Interviewer: What surface of the target does the binder cover?

Designer: A largely hydrophobic patch, edged with charged residues, where helices meet strands and loops in an SRPBCC family protein from Lolliginicoccus. The binder is a nanobody. Every structure and binding outcome here is computed, with no measurement behind it.

Interviewer: The target sequence is MDITRHINAPVGRVWRIITDLDNAADVLDGITRIERLSGDGYEVGTRWRETRKMLGREASEEMWVTEVEAPHRTVVAAGHGSVSYETEFQLADSDGGTAVTMRFSARMPERRGLRKLADKAMVRLGTSLTRKAMEKDLYCIAREAEKTT

The starting nanobody, numbered sequentially rather than by an antibody scheme, is EVQLQASGGGLVQAGGSLRLSCAASGRLLSNSVMAWFRQAPGKEREFVTAILWSLDITSYTDSVKGRFTISRDNAKNTVYLEMNSLKPEDTAVYYCATFELIISGLLFSPSPDIYWGQGTQVTVSS

A model of the two together, with the target as the first chain:
Amino acid sequence: MDITRHINAPVGRVWRIITDLDNAADVLDGITRIERLSGDGYEVGTRWRETRKMLGREASEEMWVTEVEAPHRTVVAAGHGSVSYETEFQLADSDGGTAVTMRFSARMPERRGLRKLADKAMVRLGTSLTRKAMEKDLYCIAREAEKTT
Amino acid sequence: EVQLQASGGGLVQAGGSLRLSCAASGRLLSNSVMAWFRQAPGKEREFVTAILWSLDITSYTDSVKGRFTISRDNAKNTVYLEMNSLKPEDTAVYYCATFELIISGLLFSPSPDIYWGQGTQVTVSS
Repeated sequence: MDITRHINAPVGRVWRIITDLDNAADVLDGITRIERLSGDGYEVGTRWRETRKMLGREASEEMWVTEVEAPHRTVVAAGHGSVSYETEFQLADSDGGTAVTMRFSARMPERRGLRKLADKAMVRLGTSLTRKAMEKDLYCIAREAEKTT
Repeated sequence: EVQLQASGGGLVQAGGSLRLSCAASGRLLSNSVMAWFRQAPGKEREFVTAILWSLDITSYTDSVKGRFTISRDNAKNTVYLEMNSLKPEDTAVYYCATFELIISGLLFSPSPDIYWGQGTQVTVSS
């Protein structure tokens, strides 16, 4: 699944906002806390615990950087048990601004019996909720990047 | 710990309408999903429709889109399925179920704890 947003700011400014873990909770309305687990910058292997509040509940997940091609591309992974997912940011110059594409992919084990039915019910609901959260993140990034100083 | 009571089934002519109800005995949470499934004789149970309790977000299987509508009543802790333009192939036992969403970053998945109601028979004659 991917979404794209045009942001009226230079690629370098958008990149700094996306990769600034220390200020992420102030920029992204969905994130309530970031705890660095390794590293002091943003590079392959940088690892943090990210807490989000969604649907009235807090949930935390360990995240780590797997790819960095500054200032145009980064991949962040997350997972626990047999569940894993990746979020990719791609930034491209676009007429004095930035086109940001955010791509989400996940791998989950196949369930059996009646639980498989619940998974089918979730395919469309879960996709819709993930898309809304990604759109909110991109909105917050755009809002920050488009601020006047 | 949540008990569900499904009702409103019956016999109708093709092209007719029915309204099913699913009342919950426990408190539904903001991350609760209420869903309808159906099972025709000799077939596997299949997904029909679902609603996210807090945000009124709905999902439908393709074969019922435009004909069926799921809705909720917070005060009665109840979900409704309005079935219109019924076809003989809609004949089945209809089951409601509820489960919570587990949130992991941007990923949403169903809790392993799923609560099922008793079925209600819907029969559509031609």

Edits are to the binder, each made on the incumbent, the best design so far. What does N31->D/L106->G do?

Designer: It underperforms badly in silico, with no reliable bound structure. In the starting design, N31 in CDR1 touches target L55 and R57, while L106 in CDR3 lies against target F104 and A133. Glycine removes that hydrophobic side chain and loosens the backbone, a plausible cause, though the edits cannot be separated.

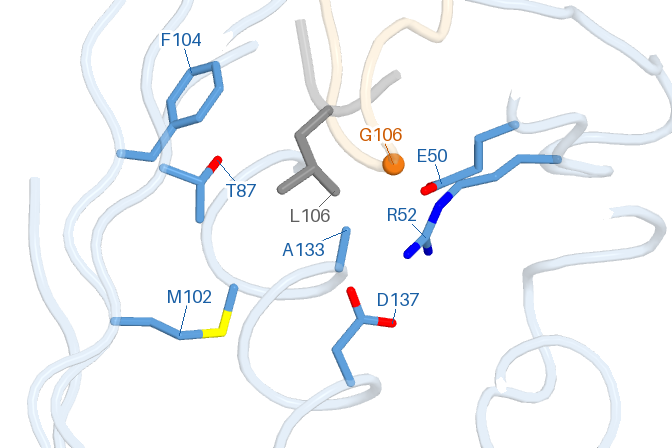
L106->G near target F104 and A133, with the old side chain gray, the new one orange and target residues blue. Here and below, any dashes link polar atoms that lie close in one sampled model; the description keeps to bonds found in a majority of the models.

Interviewer: What about F99->P/L107->I, both in CDR3?

Designer: This is expected to be a far weaker binder, and it has no trustworthy placement on the target. F99 originally covers target A118 and M122, and L107 meets target Y85, F104 and M108. Proline removes the ring and constrains the backbone, while isoleucine branches nearer the main chain. Either could disturb the loop.

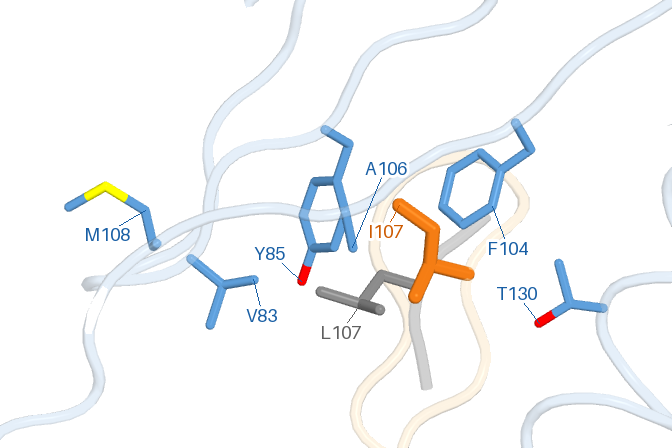
L107->I beside target Y85, F104 and M108.

Interviewer: And S30->D?

Designer: Predicted binding is essentially unchanged, so the incumbent stays. This CDR1 serine hydrogen-bonds to the backbone of target L55, whereas aspartate only grazes target L55 and G56. That bond appears dispensable.

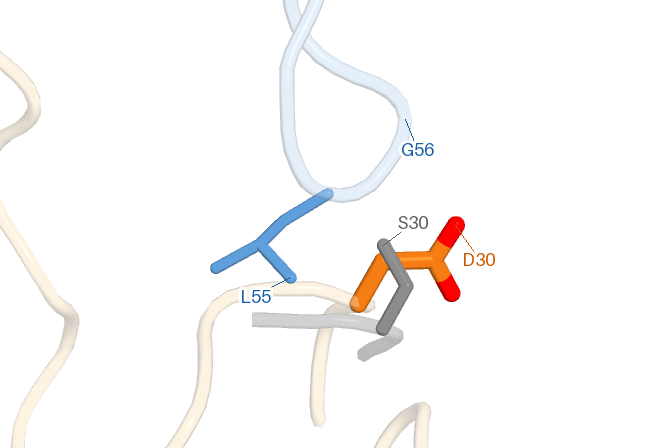
S30->D near target L55 and G56.

Interviewer: How does I103->W fare?

Designer: It is predicted to impair binding. The CDR3 isoleucine rests against target M54, L55 and A59. Tryptophan keeps M54 and A59 and reaches target R57 and E58, but leaves L55. Binder L52, L55 and F108 lose that same target leucine, suggesting that the bulky ring disrupts a shared hydrophobic cluster.

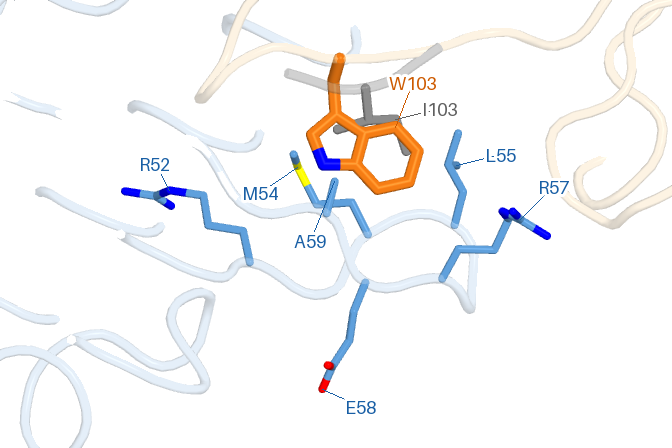
I103->W among target M54, L55, R57, E58 and A59.

Interviewer: What happens with N31->S/L55->E?

Designer: The pair outperforms the starting design in silico and becomes the incumbent. Where N31 leaned on target L55 and R57, serine hydrogen-bonds to R57. In CDR2, binder L55 gives up touching target L55 and, as glutamate, forms a salt bridge with target K132. Binder L52 loses target L129, but the new polar pairings may outweigh that. Neither edit can take sole credit.

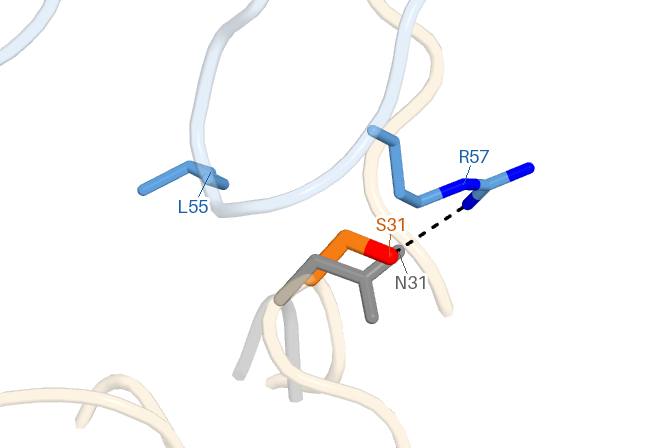
N31->S beside target L55 and R57.

Interviewer: And L29->Y/S30->D, in CDR1?

Designer: Binding is predicted to improve, and both edits carry forward. Position 29 has no persistent target contact before or after, while position 30 goes from brushing target L55 to resting against it. Binder F47 gains target K120 and binder I57 gains target L129, although a couple of CDR3 contacts lapse. S30->D alone was neutral earlier, so tyrosine may help shape the loop, or the earlier accepted edits may alter what aspartate does.

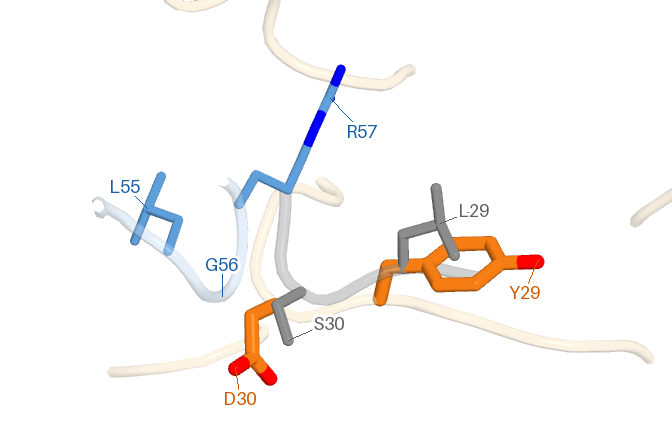
L29->Y/S30->D near target L55, G56 and R57.

Interviewer: What does D30->W give?

Designer: A much weaker binder is expected. Aspartate sits against target L55, but tryptophan hardly reaches it. Binder F108 also loses that leucine, and binder F47 loses target K120. Despite some new backbone hydrogen bonds elsewhere, the large ring seems to unsettle the fit.

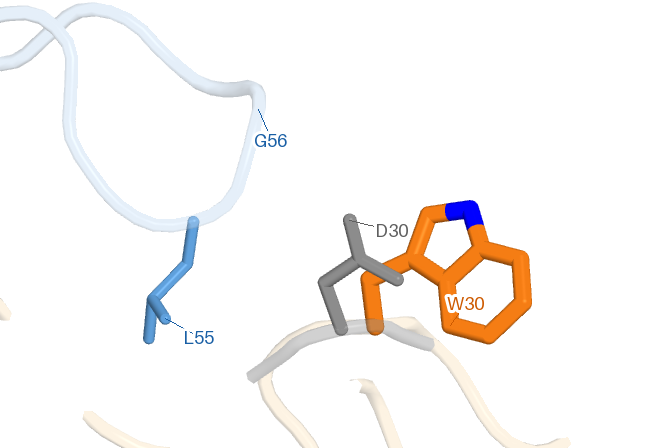
D30->W near target L55 and G56.

Interviewer: What about S59->V, in CDR2?

Designer: That candidate underperforms the incumbent in silico. Serine touches target L125, and valine adds target A121. However, binder F47, F99 and L101 lose target K120, A121 and M122, respectively. The branched side chain may nudge the helix away from its other partners.

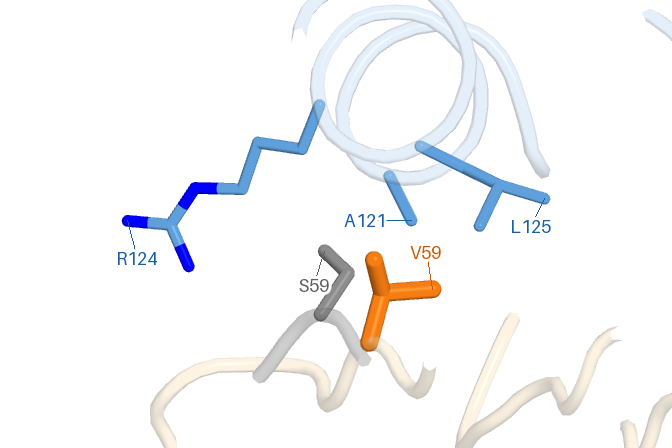
S59->V facing target A121, R124 and L125.

Interviewer: And S111->E, in CDR3?

Designer: It makes no real difference in silico and is not kept. Serine skims target R111, while glutamate forms a salt bridge with target R57. The cost of taking those charges out of water may cancel the attraction.

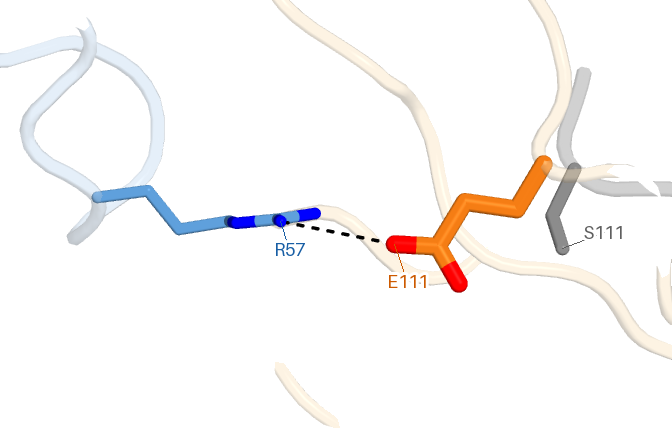
S111->E with target R57.

Interviewer: How does I51->L/S59->W do?

Designer: These CDR2 edits are predicted to impair binding severely. Position 51 loses its faint contact with target L125, and position 59 shifts from that leucine to target R124. Some contacts appear elsewhere, but the bridge from binder E55 to target K132 disappears, as does binder D30's contact with target L55. Crowding by tryptophan would fit the valine result, though I51->L may contribute.

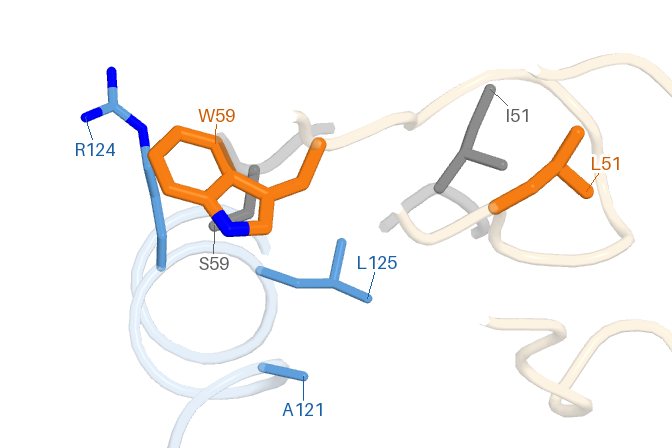
I51->L/S59->W near target A121, R124 and L125.

Interviewer: What about S109->R, in CDR3?

Designer: This candidate is expected to be a stronger binder and takes over as the incumbent. Serine scarcely reaches target M108 and M122, whereas arginine lies against target V83 and M108. Binder S31 also adds close contact with target R57. No new salt bridge appears, so the benefit probably comes from arginine's long carbon chain covering hydrophobic surface.

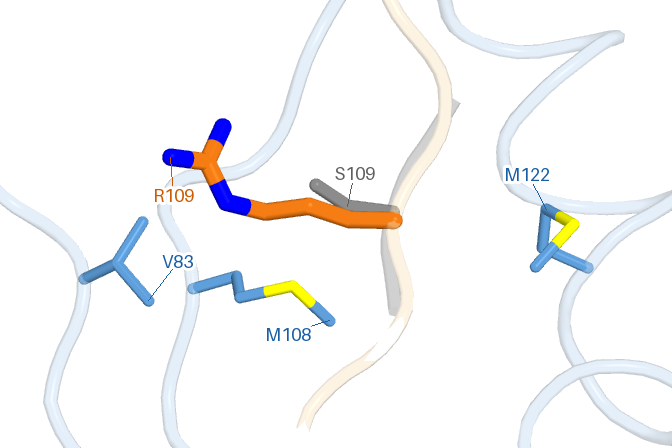
S109->R near target V83, M108 and M122.

Interviewer: And S59->D/L107->I?

Designer: In silico, it underperforms by a wide margin. In this incumbent, S59 only brushes target A121, R124 and L125, and aspartate makes a salt bridge with R124. Isoleucine retains leucine's partners, target Y85, F104, A106 and M108, but binder L106 loses target A133. The contacts explain little of so large a drop. L107->I has now appeared in two poor pairs, which makes it suspect without isolating it.

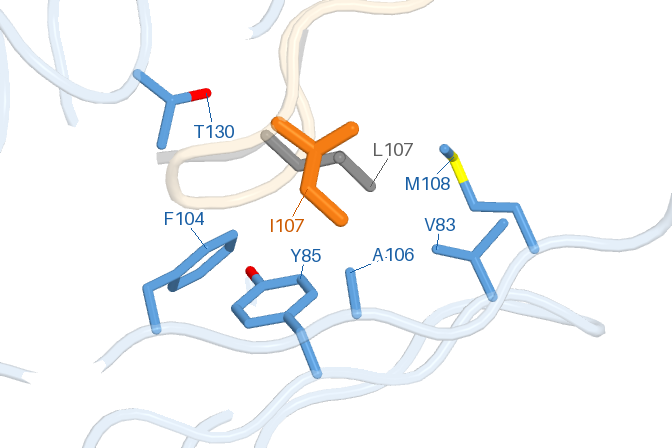
L107->I among target Y85, F104, A106 and M108.

Interviewer: What comes of L52->F/S59->A, in CDR2?

Designer: Predicted binding is greatly impaired. Binder L52 touches target L55, and phenylalanine extends to target L125 and L129 as well. Alanine settles against target R124 and L125, which serine only skimmed. Meanwhile, binder D30 loses target L55 and binder L106 loses target A133. The local gains may displace other parts of the interface, though this pair cannot show which edit is responsible.

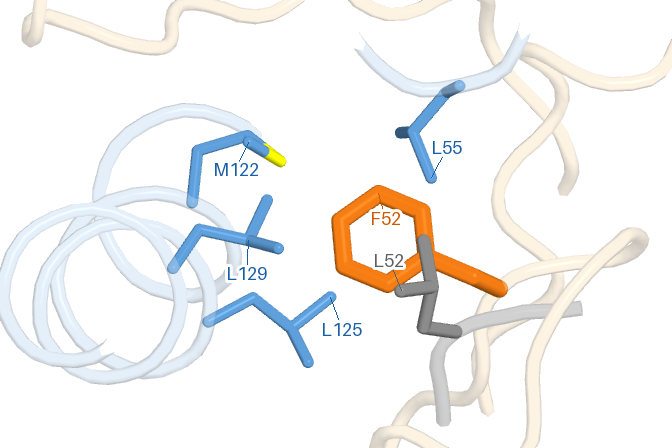
L52->F among target L55, M122, L125 and L129.

Interviewer: And S31->N/P112->E?

Designer: The candidate ties with the incumbent in silico, so neither edit is adopted. Asparagine keeps serine's contact with target L55 and R57 but lacks its hydrogen bond to R57. In CDR3, P112 rests on target R115, and glutamate adds a backbone hydrogen bond there, plus salt bridges to target R111 and R115. A loss and a gain may cancel, or both may matter little.

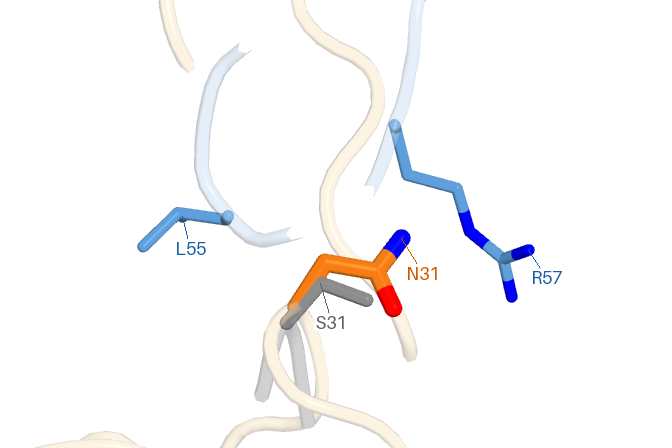
S31->N beside target L55 and R57.

Interviewer: What does P110->Y do?

Designer: It is expected to make a far weaker binder. Tyrosine keeps this CDR3 proline's contacts with target A118, D119 and M122, and even hydrogen-bonds to D119. Yet binder G105 loses its backbone hydrogen bond to target Y85, and binder L107 loses target F104. Proline probably holds the loop in a shape that serves those contacts.

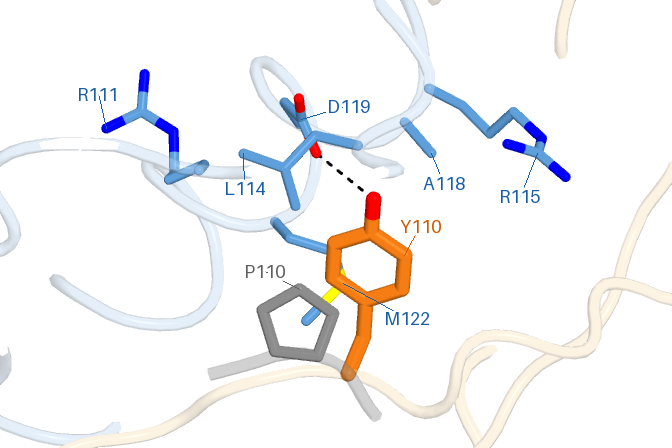
P110->Y facing target A118, D119 and M122.

Interviewer: And L52->F alone?

Designer: It underperforms heavily in silico. Phenylalanine again adds target L125 and L129 to leucine's contact with target L55, and again binder D30 loses target L55 while binder L106 loses target A133. This edit is therefore enough to cause a large predicted loss without S59->A, perhaps because the ring wedges the surfaces apart.

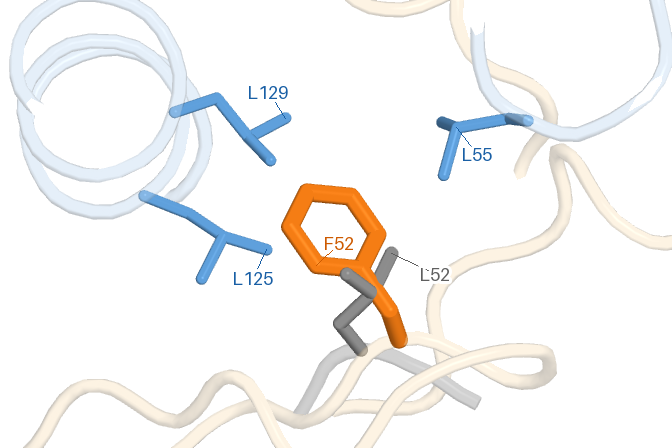
L52->F beside target L55, L125 and L129.

Interviewer: Which design comes out best overall?

Designer: The one carrying L29->Y/S30->D/N31->S/L55->E/S109->R. It is expected to be a much stronger binder than the starting design, and its interface is predicted with confidence.

Its sequence is EVQLQASGGGLVQAGGSLRLSCAASGRLYDSSVMAWFRQAPGKEREFVTAILWSEDITSYTDSVKGRFTISRDNAKNTVYLEMNSLKPEDTAVYYCATFELIISGLLFRPSPDIYWGQGTQVTVSS

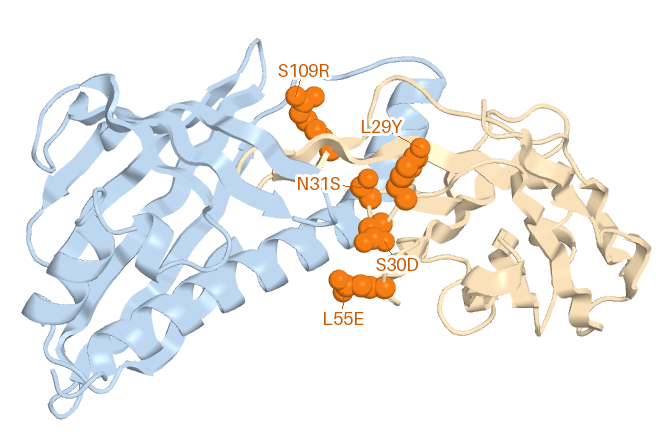
The whole final complex, with the target pale blue, the binder pale orange and side chains that differ from the start as orange spheres.

Interviewer: What does this target want from a binder?

Designer: The predictions favor a hydrophobic CDR3 that keeps its shape. Binder I103 and F108 cover target M54 and L55, binder L106 and L107 meet target F104, and binder F99 and P110 lie against target A118 and M122. The backbone of binder S104 and G105 hydrogen-bonds to target Y85. Framework residues F37, F47 and W116 add aromatic cover over target L117, A121 and L114, respectively, though none is varied here.

Around that core, the predictions favor a long side chain such as arginine at binder 109, leucine at 52 and serine at 59. Binder S31 facing target R57 and binder E55 facing target K132 are favored as a pair, as are binder Y29 and D30.

They argue against large aromatic replacements at binder 30, 52, 103 and 110, and every candidate that changes 59 does worse. Extra salt bridges from binder 111 or 112 bring no net predicted gain in the candidates that carry them. On this surface, a new contact seems worthwhile mainly when the existing hydrophobic fit survives.